# Substitutions in a nanobody against a PAAR repeat-containing protein

The target was a PAAR repeat-containing protein from Actinomycetota, possibly a single domain of it.

Target sequence: MSTLVKPGTRYKSTVCDTEVIIVKPASAAIDLRCGGHPVVQVGEEAPAGLTLDPAFSAGTPLGKRFADPESGLELLATKAGAGSLSIGDVPLPLKDAKPLPSSD

Starting nanobody: QVQLVESGGGLVQAGGSLRLSCAASGFSDSNYNVYWYRQAPGKEREWVAAIISDLNLIEYADSVKGRFTISRDNAKNTVYLQMNSLKPEDTAVYYCYVVKGGHYWGQGTQVTVSA

Predicted structure:
């Protein structure tokens, strides 16, 4: 189910501990999911009885940003969790992960 | 009652500078997130800059990065957008957008950049 995620607003997974905040808004409604299920706004009640989909269980690391260049969406993980983020069935990639300053 | 008032728009030559203000009133405190948007004639409204207060984050659209600076003065409940090295492509109505429990838009201020 597509929804227009609102800028500056926090969303949570329904099947794990992942929380995110919308940093850069999407240009259109999107089907933002974590662990294979649509996220809900923090403060809203999650549906009961959902389980983490193993296909979307790579995890969400704390403090990382995720971006969809097509829509312009960027979000920041504010709590880590076991589920991975997606738009529909398409994984949401980490934002341009630049190489750390190298000591190699 | 919440009010957002943009000001500081005007006509400026390319390469010039303007500072926009977004004065906020009616909020219970200064812990709110502020986004600047703009809309050029015949185009969709586009995001320009953000200050996300509870994360101490400032972000810019790629088209303005390095030229625009967002800042805030909590004592005045005012957010600023300093616009330098202005281009004709920056011509638009600029809106402030505030997130605090709800979502609030200002009425906009016109910026016109002549060649």
């Amino acid at each position: 189910m597509s929804t227009l995620v609102k800028p500056g607003t926090r969303y949570k997974s329904t099947v794990c501990d992942t929380e995110v905040i919308i940093v850069k808004p999407a240009s259109a409604a999107i089907d933002l999911r974590c662990g294979g299920h649509p996220v809900v706004q923090v403060g809203e009640e999650a549906p009961a009885g959902l389980t983490l989909d193993p296909a979307f269980s790579a995890g969400t690391p704390l403090g990382k940003r995720f971006a969809d260049p097509e829509s312009g969406l960027e979000l920041l993980a504010t709590k880590a969790g076991a589920g991975s983020l997606s738009i529909g069935d398409v994984p949401l990639p980490l934002k341009d992960a630049k190489p750390l300053p190298s000591s190699d | 009652q919440v009010q957002l008032v943009e000001s500081g728009g005007g006509l400026v030559q390319a390469g010039g500078s303007l500072r926009l203000s977004c004065a906020a009133s009616g909020f219970s405190d200064s812990n709110y997130n502020v986004y600047w948007y703009r809309q050029a004639p015949g185009k969709e409204r586009e995001w320009v800059a953000a200050i996300i207060s509870d994360l101490n984050l400032i972000e810019y659209a790629d088209s303005v990065k390095g030229r625009f600076t967002i800042s805030r003065d909590n004592a005045k409940n005012t957010v600023y957008l300093q616009m330098n090295s202005l281009k004709p492509e920056d011509t638009a109505v600029y809106y402030c957008y505030v997130v605090k429990g709800g979502h609030y838009w200002g009425q906009g201020t016109q910026v016109t950049v002549s060649a």

All structures and effects described here were predicted, and none was measured. Numbering is sequential along each chain and follows no antibody scheme.

In the starting model, binder Y35 lay against target P7, G8 and V23 and hydrogen-bonded to the backbone of G8, I22 and V23. Binder N33 also bonded to the G8 backbone, while framework W47 covered target K24 and P25. In CDR2, I52 and L55 met target V23 and I21, and D54 and E59 formed salt bridges with target R10 and R65, respectively. CDR3 rested on target K6, P7 and G8. This design was the first lead.

## Y35Q, D54Y and V99I

Together, Y35Q, D54Y and V99I were predicted to weaken binding greatly. No reliable pose emerged. The mutant gave up the Y35 ring and the charge that paired with target R10, and added bulk beside target G8, so any of the three could have been responsible.

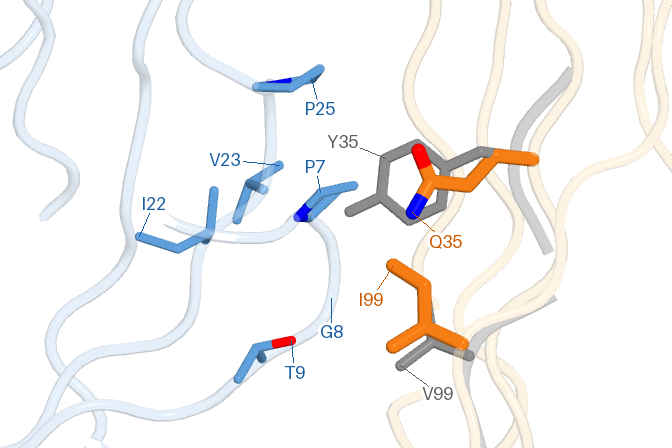
Y35Q and V99I overlaid on the lead's pose near target P7, G8 and V23, with old side chains gray, new ones orange and target residues blue. Dashes in these pictures mark polar contacts in a single prediction; a bond that most other predictions lack is treated as absent in the text.

## I52V, L57R and E59R

The mutant with I52V, L57R and E59R was far inferior by the score, and the model could not place it confidently. Binder E59 had paired with target R65, which L57 also grazed. Arginines at both positions probably repelled that residue.

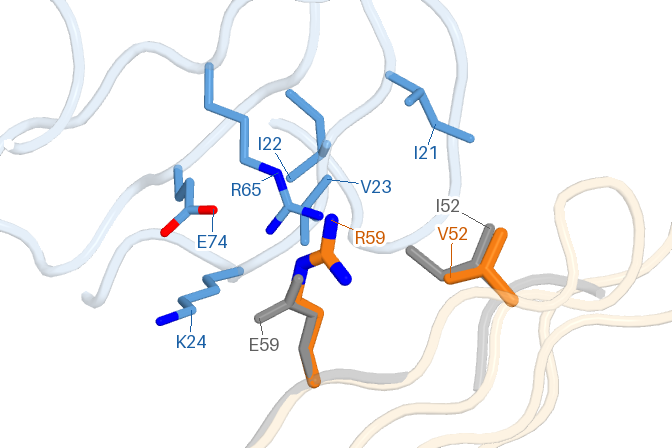
E59R and I52V overlaid on the lead's pose near target V23, K24, R65 and E74.

## L57I and V99A

With L57I and V99A, the nanobody was predicted to bind better, and it became the current lead. I57 brushed target V23 as well as R65 and L76, while A99 kept the contact with target G8. Such small differences did not clearly explain the gain.

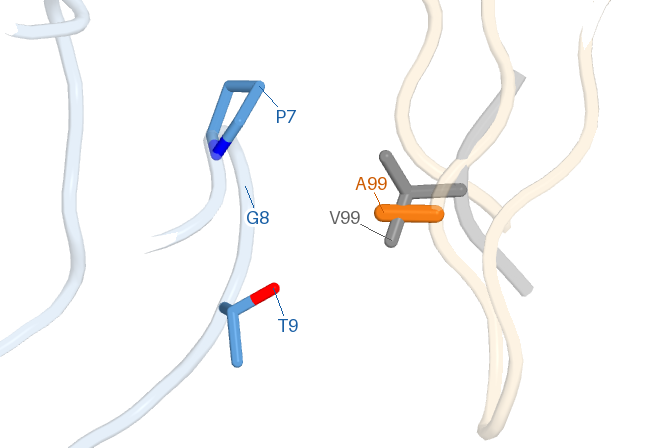
V99A beside target P7, G8 and T9.

## I52L, Y97L and H103Q

Adding I52L, Y97L and H103Q was predicted to strengthen binding, and all three were carried forward. L52 reached target I21 as well as V23, and L97 still sat against target P7. Q103 kept the contact with target K6 and traded T9 for P7, hydrogen-bonding to its backbone. The added nonpolar contact and the new bond may both have helped.

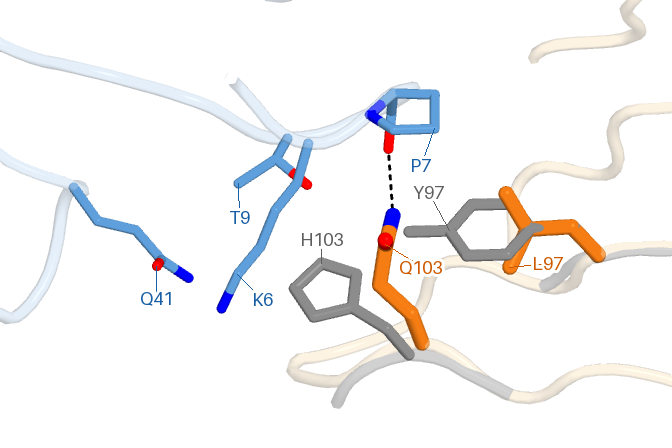
H103Q and Y97L near target K6, P7 and T9.

## L52N and A99I

The predicted effect of L52N with A99I was strongly negative. No dependable pose was found. Asparagine would be a polar partner for the nonpolar target I21 and V23, and isoleucine may have been too large beside target G8.

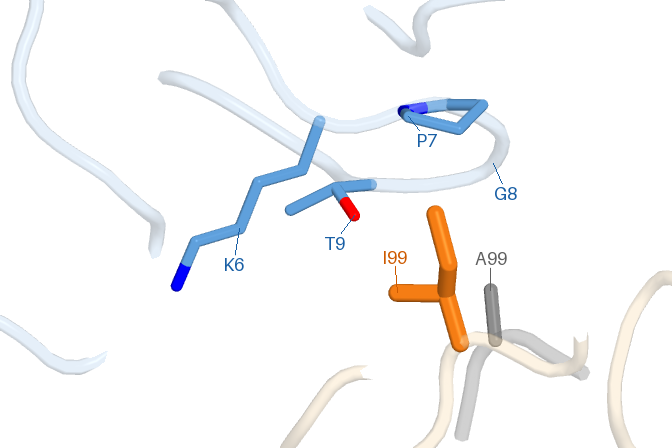
A99I overlaid on the lead's pose beside target P7, G8 and T9.

## N33L, A50I and L52I

N33L, A50I and L52I made the nanobody much less likely to bind, by the model. Its placement became uncertain. Since I52 had been tolerated earlier, suspicion fell on the other two: leucine could not reproduce N33's hydrogen bond to target G8, and I50 may have crowded target V23.

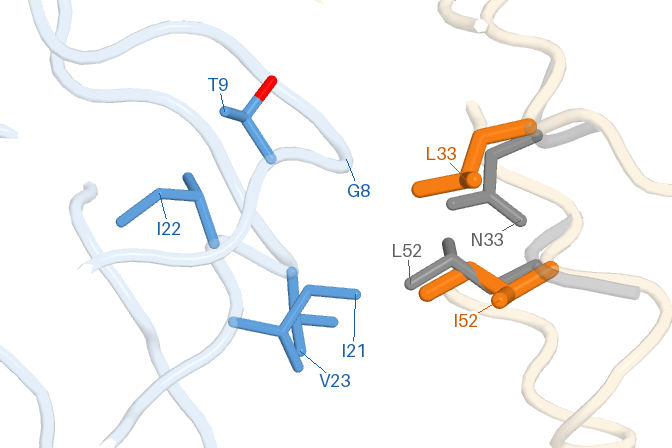
L52I and N33L overlaid on the lead's pose near target G8, I21 and V23.

## Y35I, L52Y and I57H

The combination of Y35I, L52Y and I57H was predicted to bind far worse and had no convincing pose. Isoleucine lacked the hydroxyl with which Y35 could bond to the target backbone. The other substitutions put rings where aliphatic side chains had fitted against target V23.

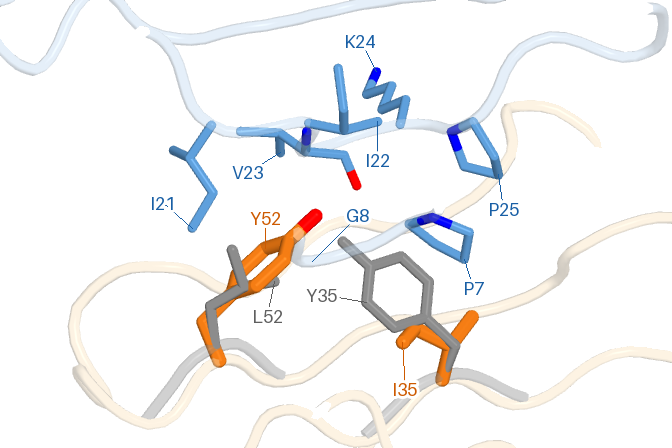
Y35I and L52Y overlaid on the lead's pose near target G8, I21, I22 and V23.

## N33L, L55Y and Q103V

By the score, the mutant carrying N33L, L55Y and Q103V was greatly inferior. The model did not settle on a pose. The side chains that had bonded to the backbone of target G8 and P7 both became nonpolar, a plausible cost, and a larger residue now occupied the position facing target I21.

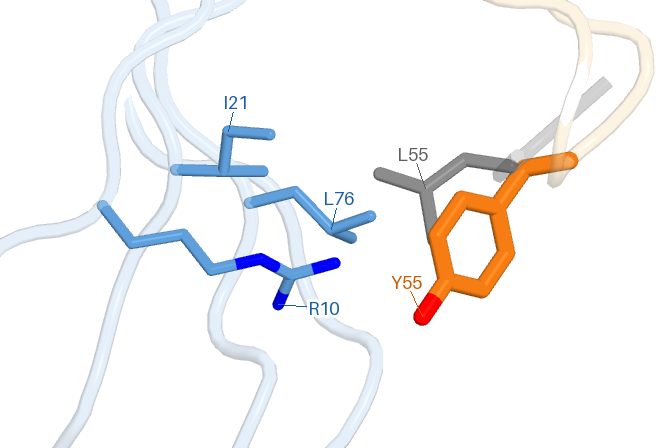
L55Y overlaid on the lead's pose near target R10, I21 and L76.

## Y35N, L55Q and I57Q

Y35N, L55Q and I57Q were predicted to weaken binding sharply, leaving no trustworthy pose. Asparagine can form hydrogen bonds but was probably too short to replace Y35. The glutamines also brought polar groups to positions that had touched target I21 and V23.

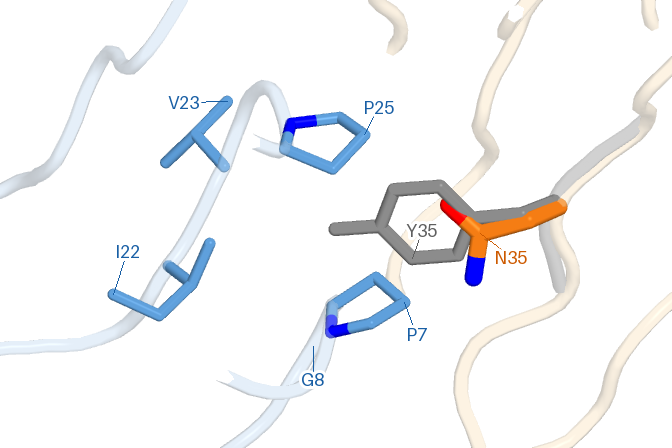
Y35N overlaid on the lead's pose near target P7, G8, I22 and V23.

## N33H, D54I and A99V

For N33H, D54I and A99V, the predicted effect was positive, and this mutant became the current lead. H33 gave up the hydrogen bond to target G8 but lay against G8 and I21, while binder L52 and L55 lost touch with I21. I54 exchanged the salt bridge to target R10 for contact with L76, and the restored V99 stayed on G8. The new packing apparently outweighed the lost interactions, though no single substitution could be credited.

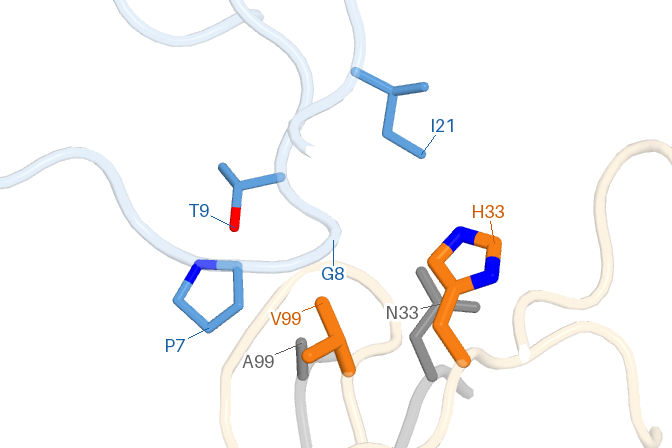
N33H and A99V near target P7, G8 and I21.

## L52M, I54L and L97E

The mutant with L52M, I54L and L97E was predicted to bind much worse. M52 and binder L55 reached target I21, but L54 lost L76 and E97 only grazed P7. Binder Y35 also lost its packing against target V23, and Q103 its bond to P7. A charge beside the nonpolar proline may have loosened this edge of the interface.

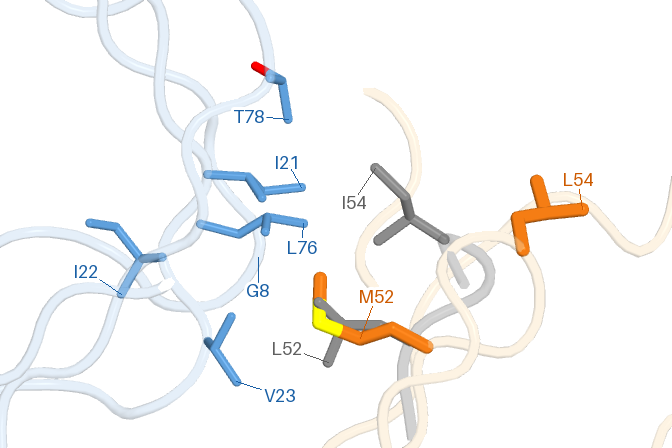
L52M and I54L near target I21, V23 and L76.

## Y35R and V99I

By the model, Y35R with V99I was far less likely to bind. No pose could be assigned with confidence. A flexible, charged arginine probably suited target P7 and V23 poorly compared with tyrosine, and I99 again added bulk at target G8.

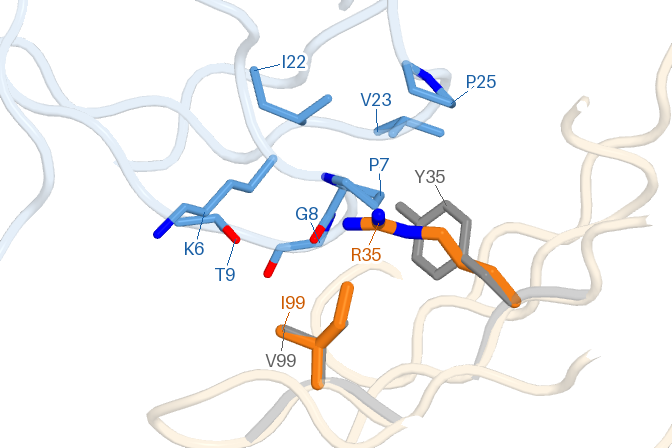
Y35R and V99I overlaid on the lead's pose near target P7, G8 and V23.

## Y35R, E59Y and G101S

Y35R, E59Y and G101S had a large negative predicted effect, and the pose was unresolved. In the current lead, E59 formed salt bridges with target K24, R65 and K95, which tyrosine could not make. The Y35 ring was also gone, whereas G101 had no steady contact to lose.

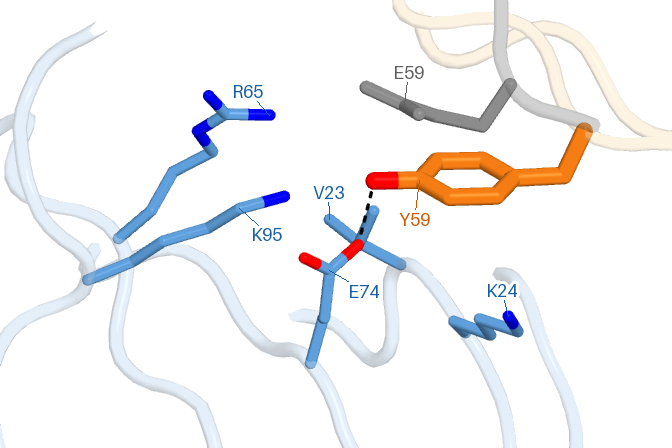
E59Y near target K24, R65, E74 and K95.

## H33A and E59Q

The pair H33A and E59Q was predicted to weaken binding severely. Even with Y35 intact, no reliable pose appeared. Alanine removed the ring that met target G8 and I21. Glutamine kept the shape of E59 without its charge, which suggested that charge mattered, although H33A could also explain the loss.

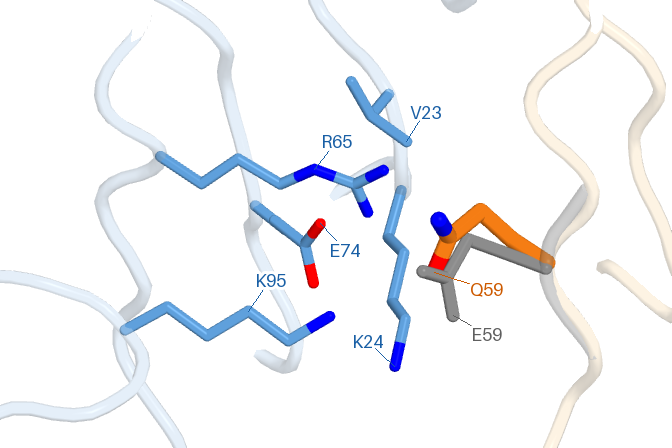
E59Q overlaid on the lead's pose near target K24, R65 and K95.

## Y35V and A50I

Y35V with A50I proved far inferior by the score, with no credible placement. Valine could offer neither tyrosine's reach nor its hydroxyl, and extra bulk at binder position 50, near target V23, evidently did not compensate.

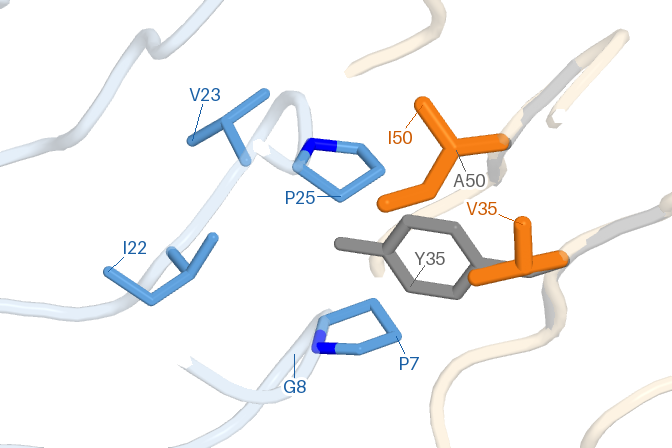
Y35V and A50I overlaid on the lead's pose near target P7, G8 and V23.

## Y35R and I54V

With Y35R and I54V, the nanobody was predicted to bind far worse. Its pose was again uncertain. Valine only trimmed the side chain touching target L76, so replacing the central tyrosine seemed the likelier cause.

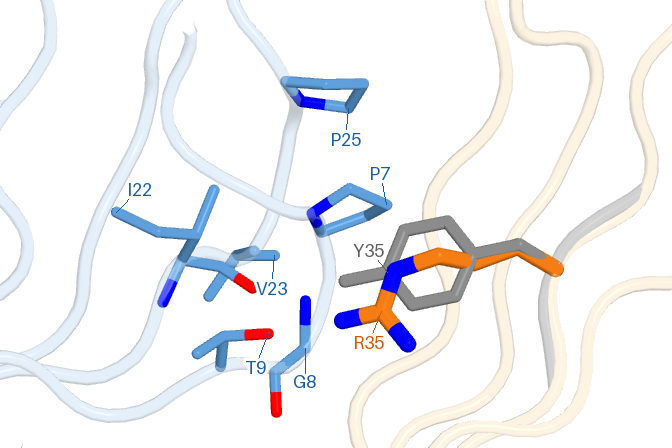
Y35R overlaid on the lead's pose near target P7, G8, I22 and V23.

## Y35M, I54Y and E59Q

Y35M, I54Y and E59Q left the nanobody much less likely to bind, by the model. It adopted a different pose, with M35 against target I21 and L76, Q59 bonded to the backbone of target G63, and Y54 without a steady partner. Losing both the tyrosine's hydrogen bonds and the glutamate's salt bridges may have freed it to shift.

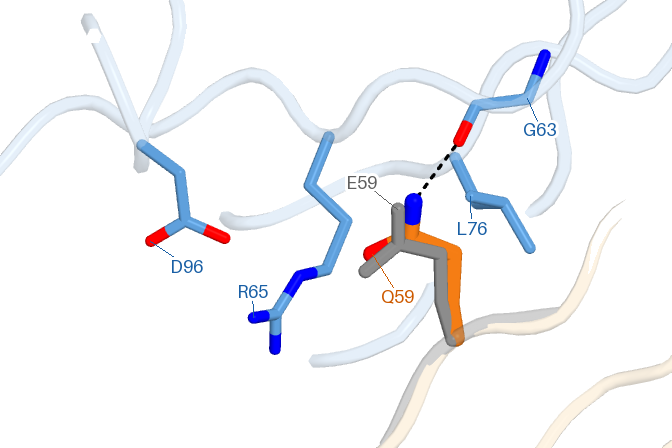
E59Q near target G63, R65 and L76, with the lead overlaid on the new pose.

## The final design and what the target favors

The best design was the lead that emerged from N33H, D54I and A99V. It differed from the start by N33H, I52L, D54I, L57I, Y97L and H103Q. It was predicted to bind far better than the start, with moderate confidence in its interface.

Final nanobody: QVQLVESGGGLVQAGGSLRLSCAASGFSDSNYHVYWYRQAPGKEREWVAAILSILNIIEYADSVKGRFTISRDNAKNTVYLQMNSLKPEDTAVYYCLVVKGGQYWGQGTQVTVSA

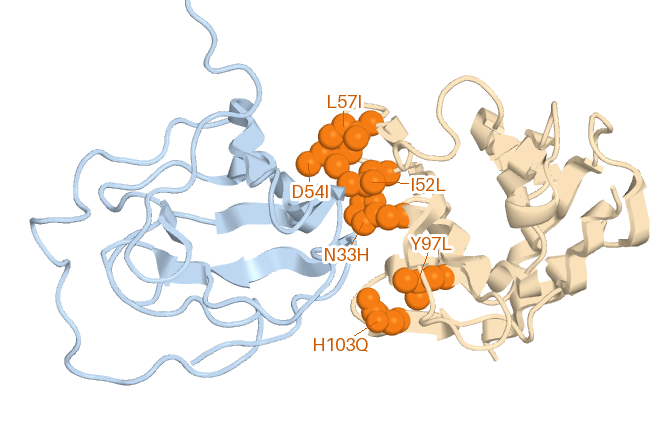
The whole final complex, with the target pale blue, the binder pale orange and the side chains that differ from the start as orange spheres.

The predictions favored tyrosine at binder position 35, lying on target P7, G8 and V23 and bonding to the nearby backbone. They also favored glutamate at 59, facing target K24, R65 and K95 despite the nearby E74. Every mutant that replaced either fared far worse, although each carried other substitutions too.

Around these, the preferred binder had H33 against target G8 and I21, and aliphatic L52, I54, I57 and L97 against target V23, L76, R65 and P7, respectively. Q103 supplied a hydrogen bond to the P7 backbone, and alanine or valine at 99 fitted against G8. The unchanged framework residues Y37 and W47 covered target P7 and the K24–P25 stretch.

With the caveat that no substitution was tested alone, the predictions argued against leucine or alanine at 33, isoleucine at 50 or 99, polar or aromatic residues at 52, a charge at 97, and arginines facing target R65.